# Reshaping a nanobody against the MazF toxin

The target was the toxin MazF from Yersiniaceae: MIEYVPDAGDVVWLRTANGHQVVLVISAQAYNRRVGRMLCCPVTVDLKGYPFEVPLGGDPASAALADQLTSLDWRPRDAQLRGRAEPPALNAVRKLAHVLIG

The starting binder was a 122-residue nanobody: QVQLQESGGGLVQAGGSLRLSCAASGTLYDIFSMGWYRQAPGKEREFVATINIYGLTGYADSVKGRFTISRDNAKNTVYLQMNSLKPEDTAVYYCAVADLLGGGGSGIREYWGQGTQVTVSS

Computed backbone of the complex, before any changes:
Amino acid sequence: MIEYVPDAGDVVWLRTANGHQVVLVISAQAYNRRVGRMLCCPVTVDLKGYPFEVPLGGDPASAALADQLTSLDWRPRDAQLRGRAEPPALNAVRKLAHVLIG
Amino acid sequence: QVQLQESGGGLVQAGGSLRLSCAASGTLYDIFSMGWYRQAPGKEREFVATINIYGLTGYADSVKGRFTISRDNAKNTVYLQMNSLKPEDTAVYYCAVADLLGGGGSGIREYWGQGTQVTVSS
């Protein structure tokens, strides 16, 4: 059985104490495999129209929160692939993160 | 020195349609997103629709399937096509623009229009 390793653009379900968290993976697979962590953004279905929300579509409609970039250990959280963001969505998240970080 | 000019509001009967326009002018560097918000009497301003430079759109649940947002980047103009209008859509509609400074730099400036009234009669 081949181990799943998160890759940039993956929409991933992470196990939490109270259920699951959905994230969009930002960091590349080679880094994620080697280090056992990943940079990611939360995904929400509670759209408020803030500039840092990047629509991902779906039913219910969802968005990535580009200003909430974080680093997580993905193996202990039992990361499960649920989908992939289209390239424009990943590009939008990267552009917004760049604005914040420099 | 940025101005947002909304147009297209007015009075319409329930079930009708309206198209709002918002043209942005002045010193703008990198318009990332354009959107529509509304505020009904006695309520907080709420999100209606957004569209970004990559063409990704988001809608509030209350308007999904009835409203369509679009933009014309050459004219720095955003549109809101509102179909199947209901009395609860009555509000002042505001457009908003998020402008990025210098592409790869830090900072976002938000600009807001003065609003246009939409009234839907039963």
């Amino acid at each position: 059985m081949i181990e799943y390793v998160p890759d940039a653009g993956d929409v991933v379900w992470l196990r939490t104490a109270n259920g699951h968290q959905v994230v969009l993976v930002i960091s590349a697979q080679a880094y994620n495999r080697r280090v056992g962590r990943m940079l990611c953004c939360p995904v929400t279905v509670d759209l408020k129209g803030y500039p840092f929300e990047v629509p991902l579509g779906g039913d219910p409609a969802s968005a990535a929160l580009a200003d909430q970039l974080t680093s997580l250990d993905w193996r202990p959280r039992d990361a499960q692939l649920r989908g992939r963001a289209e390239p424009p969505a990943l590009n939008a998240v990267r552009k917004l993160a760049h604005v914040l970080i420099g | 020195q940025v101005q947002l000019q909304e147009s297209g509001g007015g009075l319409v009967q329930a079930g009708g349609s309206l198209r709002l326009s918002c043209a942005a002018s002045g010193t703008l560097y990198d318009i990332f997103s354009m959107g529509w918000y509304r505020q009904a009497p006695g309520k907080e301003r709420e999100f209606v629709a957004t569209i970004n430079i990559y063409g990704l759109t988001g809608y509030a649940d209350s308007v999904k399937g009835r409203f369509t947002i679009s933009r014309d980047n050459a004219k720095n103009t955003v549109y809101l096509q509102m179909n199947s209008l209901k009395p609860e859509d009555t509000a002042v509609y505001y457009c908003a623009v998020a402008d990025l400074l210098g592409g790869g730099g830090s900072g976002i400036r938000e600009y807001w229009g003065q609003g246009t009234q939409v009234t839907v009669s039963s």

Numbering runs sequentially along each chain, with no antibody scheme applied. All structures and outcomes here were computed, and none was confirmed by experiment.

The site on MazF combined a helical surface, running from Pro88 to Leu100, with a stretch of loop and strand from Leu47 to Pro55. The nanobody met the helical part with Phe32, Tyr54 and its own Leu100, while its Asp30 formed a salt bridge with the target's Lys95. Its Leu56 spanned both parts. Along the target's loop lay the nanobody's framework residues Tyr37 and Phe47, together with Ile108 and Glu110 of CDR3.

Each mutant was made from the best design so far and compared with it. Unless a substitution was carried forward, that design stayed unchanged.

## Lysine in place of Asn52

By the model's reckoning, lysine in place of Asn52 in CDR2 made a weaker binder than the starting design. The asparagine had only grazed the target's Pro55 and Ala92. The lysine lay against Pro55 and hydrogen-bonded to the target backbone at Tyr50, Pro51 and Glu53, and the nanobody's Ile53 gained contact with Ala92. However, its Phe32 lost touch with the target's Lys95. That loss, or the cost of burying a charge, may have outweighed the new bonds.

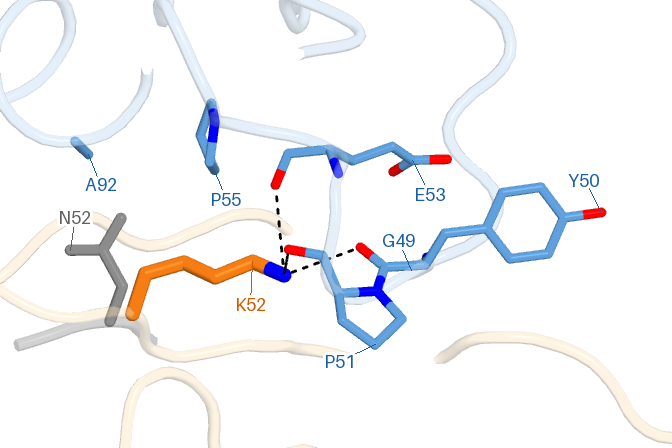
Lysine (orange) in place of Asn52 (gray), with target residues in blue, including Tyr50, Pro51, Glu53 and Pro55. The close-ups each come from a single predicted structure, whose polar contacts are dashed; the description keeps to bonds found in a majority of the models.

## Aspartate in place of Gly105

Aspartate in place of Gly105 in CDR3 probably left recognition of the target intact, according to the model. The glycine had just brushed the target's Val99, and the aspartate made no lasting contact. Its charge presumably stayed in solvent, costing little and offering little, and the glycine was retained.

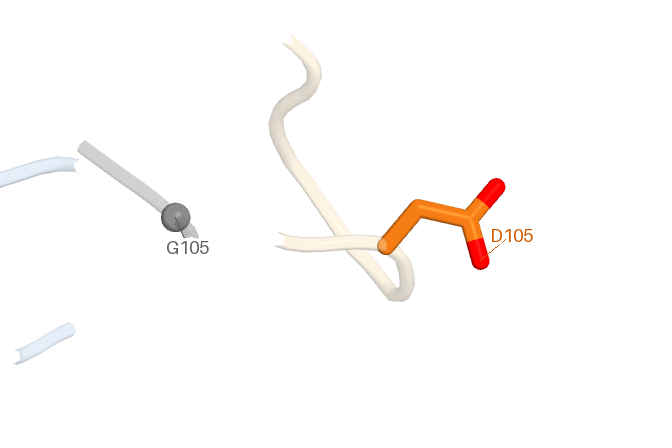
Aspartate in place of Gly105, with the old binder laid onto the new pose and no target residue near enough to draw.

## Glutamate in place of Gly107

Put simply, glutamate in place of Gly107 was predicted to make the nanobody stick much less tightly. This CDR3 glycine also lay at the fringe of the target's Val99, but here the mutant could not be placed reliably. So faint an original contact explains little. The loop may need glycine's flexibility here, or lack room for a charged side chain.

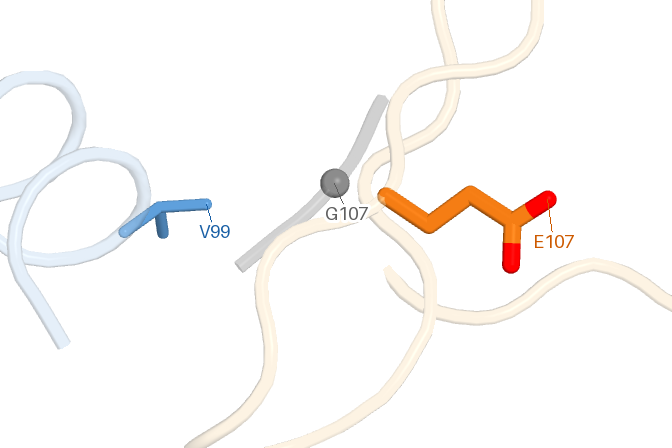
Glutamate in place of Gly107, shown with the target's Val99.

## Aspartate in place of Leu100

The mutant with aspartate in place of the nanobody's Leu100 was expected to bind far less avidly. The leucine had rested against the target's Lys95 and Val99, and without it the binding arrangement became uncertain. An acid near a lysine can look attractive, but much of a lysine side chain is hydrocarbon. The leucine probably covered that stem and the valine, which a short carboxylate would do poorly.

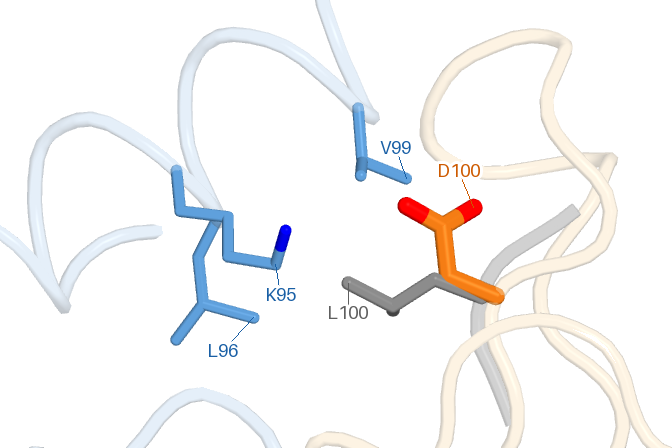
Aspartate in place of the nanobody's Leu100, laid onto the earlier pose beside the target's Lys95, Leu96 and Val99.

## Glutamate in place of Tyr54

For glutamate in place of Tyr54, the computed verdict was much worse. This CDR2 tyrosine had lain across the target's Asn91, Ala92 and Lys95, and the mutant found no dependable position on MazF. A broad ring can cover a helical surface, and the chance of pairing with Lys95 was apparently no substitute.

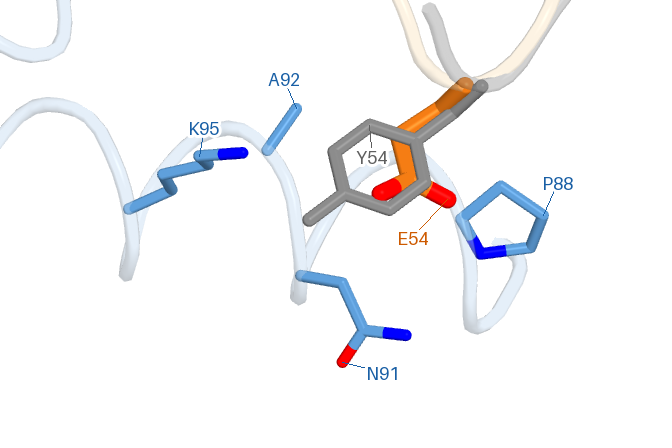
Glutamate in place of Tyr54, shown with the target's Pro88, Asn91, Ala92 and Lys95.

## Valine in place of Tyr54

Valine in place of Tyr54 greatly weakened predicted binding, again leaving the docking uncertain. Valine is uncharged and hydrophobic, so the glutamate's charge was unlikely to be the whole story. Both mutants suggest that the nanobody needed the ring's reach and flat face to cover the target's helix around Ala92.

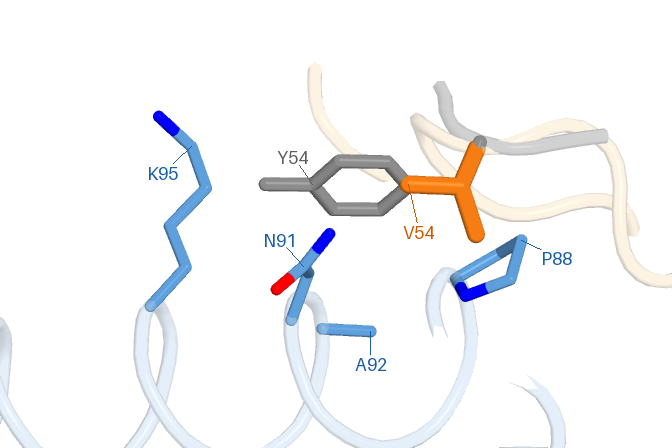
Valine in place of Tyr54, laid onto the earlier pose beside the target's Pro88, Asn91, Ala92 and Lys95.

## Glutamate in place of Asp30

As the model had it, glutamate in place of Asp30 in CDR1 gave a stronger binder. Both acids formed a salt bridge with the target's Lys95, so the partner did not change. The extra methylene may have let the carboxylate meet the lysine with less strain. Glu30 was carried forward into the best design so far.

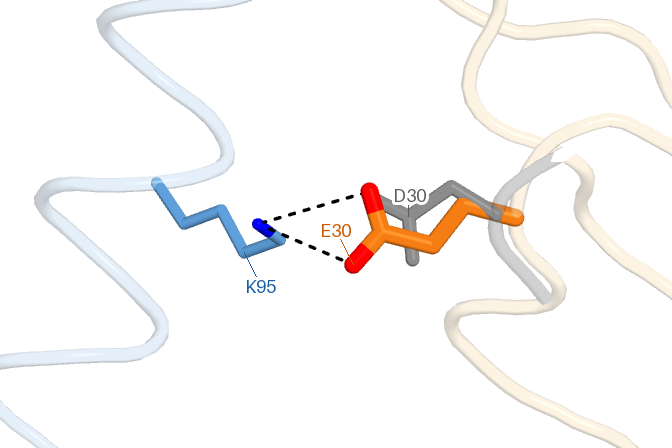
Glutamate in place of Asp30, shown with the target's Lys95.

## Proline in place of Gly103

Per the model, proline in place of Gly103 probably impaired recognition relative to the Glu30 design. Neither residue held a consistent contact with MazF, so the contacts do not account for this. Proline restricts the backbone and may have disfavored the shape that CDR3 adopted on binding.

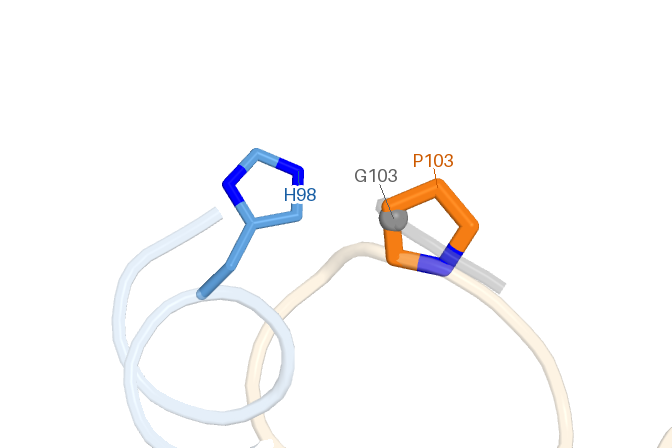
Proline in place of Gly103, shown with the target's His98.

## Serine in place of Thr50

With serine in place of the nanobody's Thr50, the predicted grip was looser. The threonine, in CDR2, had lightly touched the target's Pro55, whereas the serine kept no regular contact. The missing methyl group may have filled a little space there or steadied neighboring side chains.

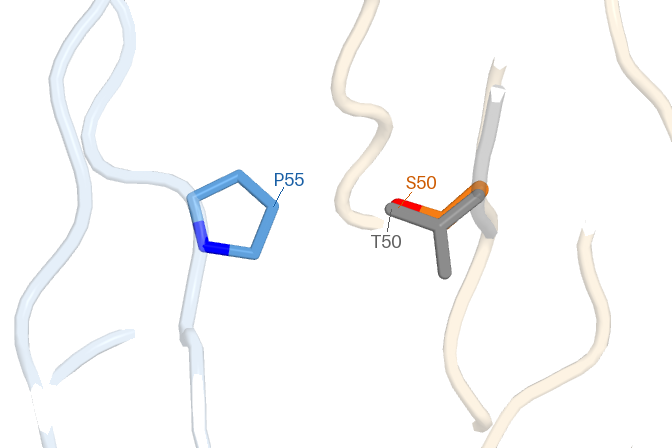
Serine in place of Thr50, shown with the target's Pro55.

## Isoleucine in place of Gly58 and tryptophan in place of Leu100

The mutant carrying both isoleucine in place of Gly58 and tryptophan in place of the nanobody's Leu100 was expected to bind far less avidly. The CDR2 glycine had skirted the target's Leu47 and Pro55, while the leucine had covered Lys95 and Val99. The model could not settle on a complex. Both substitutions added bulk, making crowding plausible, but neither can be singled out.

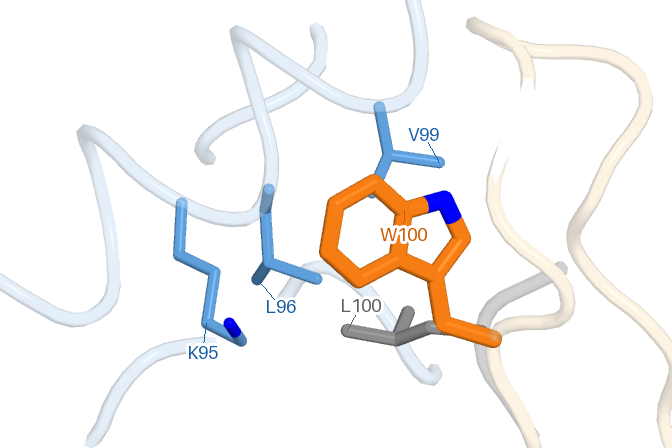
Tryptophan in place of the nanobody's Leu100, laid onto the earlier pose beside the target's Lys95, Leu96 and Val99.

## Tryptophan in place of Leu56

Tryptophan in place of Leu56 came out much worse in the prediction. The CDR2 leucine had nestled among the target's Pro55, Pro88 and Ala89, and the mutant had no well-defined binding mode. Prolines often pair well with aromatic rings, but this rigid niche was probably too tight for an indole.

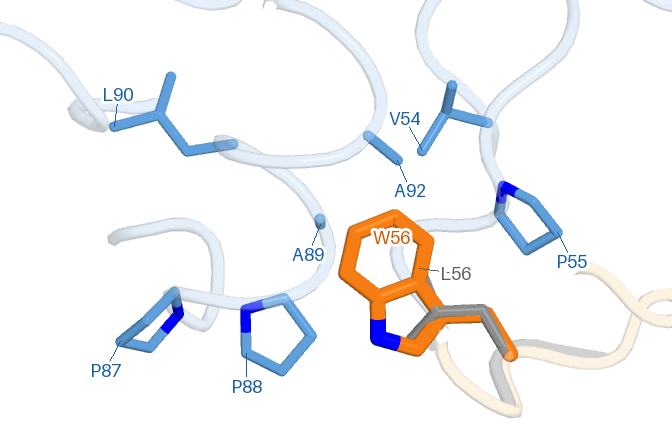
Tryptophan in place of Leu56, laid onto the earlier pose among target residues including Pro55, Pro88 and Ala89.

## Tyrosine in place of Phe32

Tyrosine in place of Phe32 sharply weakened modelled binding. The CDR1 phenylalanine had pressed against the target's Ala92, Lys95 and Leu96, and the tyrosine kept only Leu96. The added hydroxyl probably found neither room nor a polar partner in this greasy spot, displacing the ring.

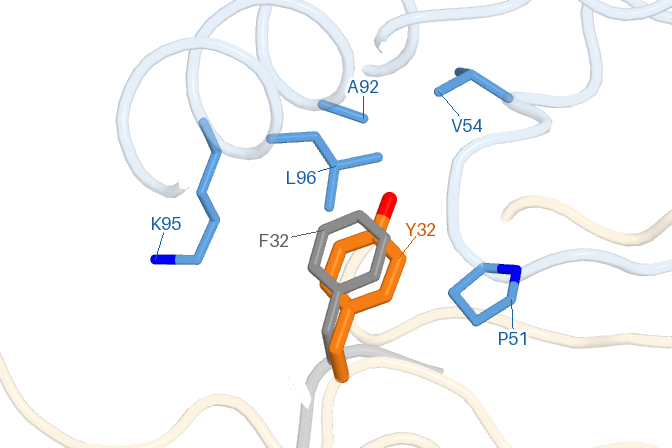
Tyrosine in place of Phe32, shown with target residues including Ala92, Lys95 and Leu96.

## Threonine in place of Ile108

By the model's reckoning, threonine in place of Ile108 made a far weaker binder. In the best design so far, this CDR3 isoleucine leaned on the target's Pro51 and Phe52, but the mutant's placement was unreliable. Threonine keeps the branched shape while being smaller and more polar, which suggests that this patch needed a substantial nonpolar partner.

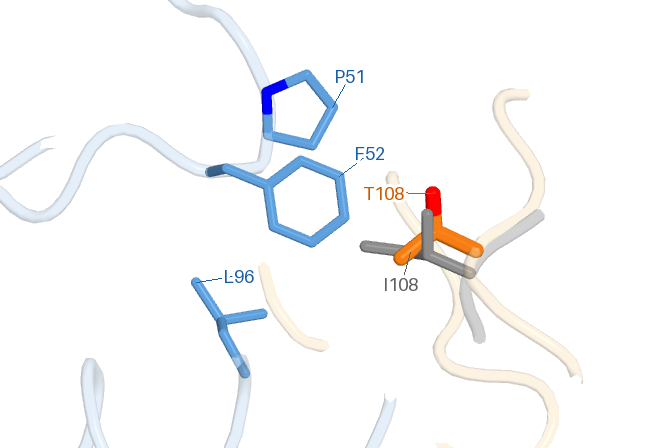
Threonine in place of Ile108, shown with the target's Pro51, Phe52 and Leu96.

## Tryptophan in place of Phe32 and tyrosine in place of Leu56

Tryptophan in place of Phe32, combined with tyrosine in place of Leu56, probably impaired recognition severely, the model indicated. The original residues had fitted against the target's Ala92, Lys95 and Leu96, and its Pro55, Pro88 and Ala89, respectively. No trustworthy complex emerged. Each position had already responded badly to a larger residue, so either substitution, or both, could have been responsible.

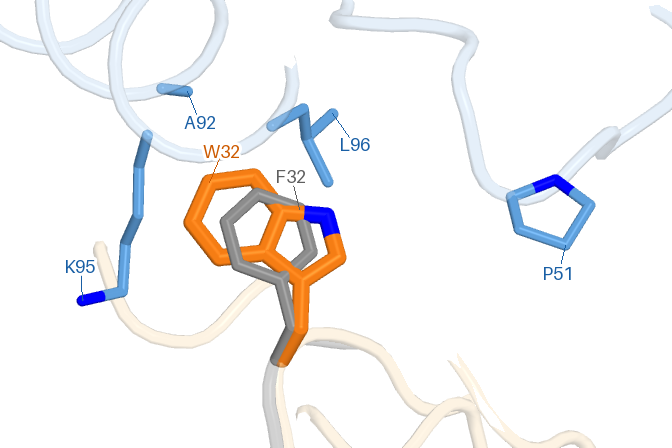
Tryptophan in place of Phe32, laid onto the earlier pose beside the target's Pro51, Ala92, Lys95 and Leu96.

## Serine in place of Tyr54 and histidine in place of Gly103

Serine in place of Tyr54, together with histidine in place of Gly103, was predicted to make the nanobody stick much less tightly. The tyrosine had by now been covering the target's Pro88 as well as Asn91, Ala92 and Lys95, while the glycine had no stable partner. The mutant's orientation was unresolved. Losing the ring would fit the earlier Tyr54 mutants, although the histidine may also have contributed.

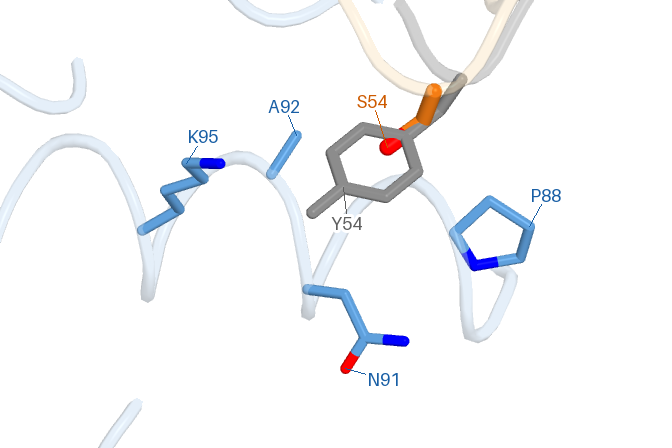
Serine in place of Tyr54, shown with the target's Pro88, Asn91, Ala92 and Lys95.

## Phenylalanine in place of both Ala98 and Ile108

The mutant with phenylalanine in place of both Ala98 and Ile108 in CDR3 was expected to bind more avidly than the best design so far. The alanine had hardly reached the target's Pro51, whereas the new Phe98 lay against both Pro51 and Phe52. The nanobody's Phe108 kept the isoleucine's contact with Phe52 but gave up Pro51. Together the rings probably buried this nonpolar patch more fully, though their shares cannot be separated. Both were carried forward alongside Glu30.

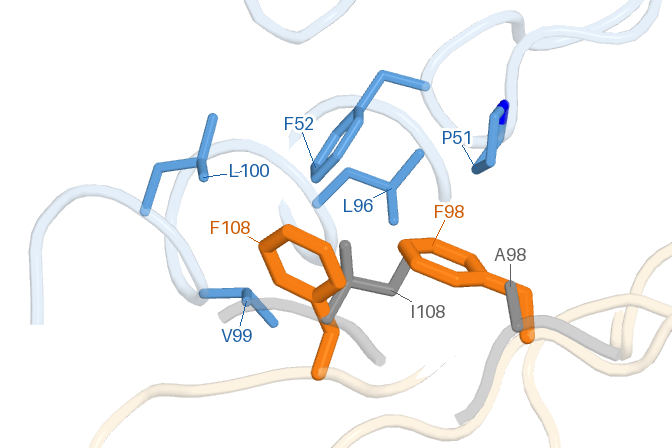
Phenylalanine in place of both Ala98 and Ile108, shown with the target's Pro51, Phe52, Leu96, Val99 and Leu100.

## Arginine in place of Gly58

For arginine in place of Gly58, the prediction was much worse. The glycine had sat just within reach of the target's Leu47 and Pro55, and the mutant could not be docked with any certainty. A long, charged side chain was probably hard to accommodate in that narrow, nonpolar gap.

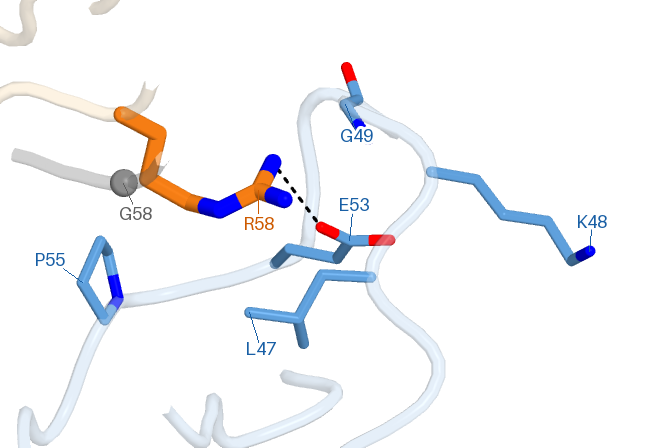
Arginine in place of Gly58, shown with the target's Leu47, Lys48, Gly49, Glu53 and Pro55.

## Alanine in place of Gly58

Alanine in place of Gly58 strengthened predicted binding. Where the glycine had only skimmed the target's Leu47 and Pro55, the new methyl group settled against Pro55. The nanobody's Glu110 lost its contact with the target's Pro51, apparently an affordable loss. The gap seems to have had room for a methyl but not an arginine, and perhaps not the earlier isoleucine. Ala58 was carried forward.

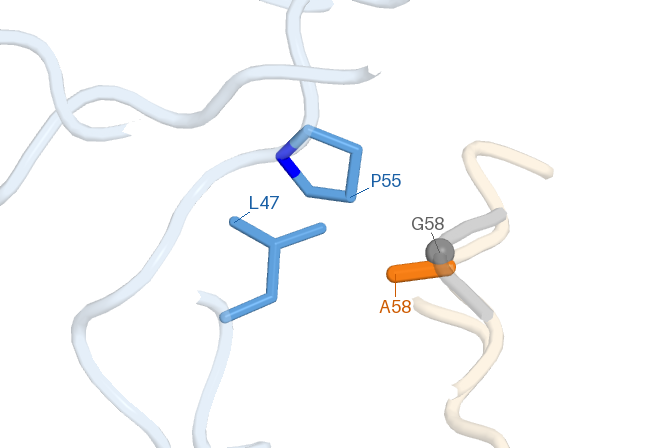
Alanine in place of Gly58, shown with the target's Leu47 and Pro55.

## Glutamate in place of Phe32

In the model, glutamate in place of Phe32 gave a far weaker binder than the Ala58 design. Like tyrosine before it, the glutamate held on to the target's Leu96 but lost Ala92 and Lys95. The nanobody's Tyr54 also came away from Lys95. This position seems to have needed a snug, wholly nonpolar ring, which may have supported its neighbors too.

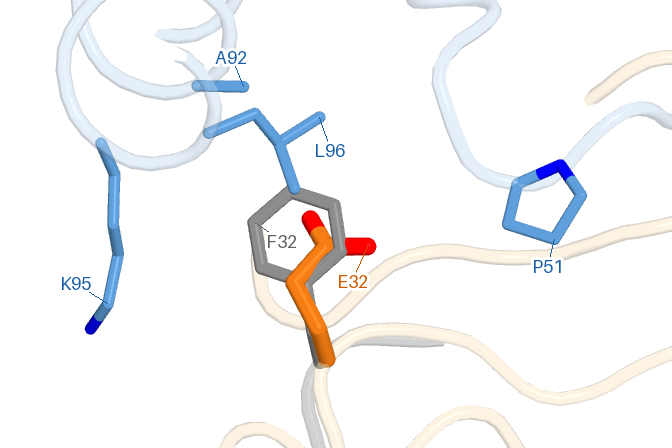
Glutamate in place of Phe32, shown with the target's Pro51, Ala92, Lys95 and Leu96.

## The final design and what MazF asks of a binder

The best design overall carried Glu30, Ala58, Phe98 and Phe108. It was predicted to bind far better than the starting nanobody, with a confidently modelled interface.

Its sequence was: QVQLQESGGGLVQAGGSLRLSCAASGTLYEIFSMGWYRQAPGKEREFVATINIYGLTAYADSVKGRFTISRDNAKNTVYLQMNSLKPEDTAVYYCAVFDLLGGGGSGFREYWGQGTQVTVSS

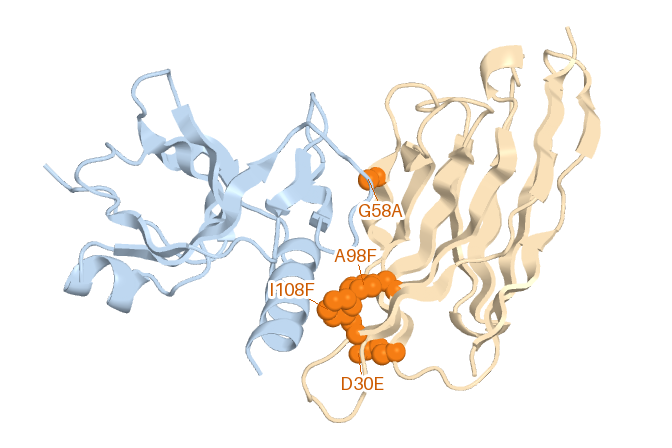
The final complex, with MazF in pale blue, the nanobody in pale orange and the side chains that differ from the start as orange spheres.

On the target's helical surface, the predictions favor close nonpolar cover: phenylalanine at nanobody position 32 against Ala92, Lys95 and Leu96, tyrosine at 54 across Pro88 to Lys95, and leucine at 100 against Lys95 and Val99. For the salt bridge to Lys95, they favor glutamate over aspartate at position 30.

Around the target's loop and strand, they favor the phenylalanine pair at nanobody positions 98 and 108 over Pro51 and Phe52, with the latter ring also reaching Val99 in the final model. Near the target's Pro55, they favor modest side chains: threonine at 50, leucine at 56 and alanine at 58. The framework's Tyr37, hydrogen-bonded to the target's Gly49 backbone, and Phe47, against Leu47 to Gly49, completed the interface but were never varied.

The predictions argue against trading hydrophobic contacts for acids merely because Lys95 is nearby, shrinking the nanobody's Tyr54, or enlarging its already snug Phe32 and Leu56. They also disfavor long charged residues at binder positions 52, 58 and 107, and proline at 103. Added bulk was favored only where nonpolar target surface seemed loosely covered, and only in a size that fitted the gap.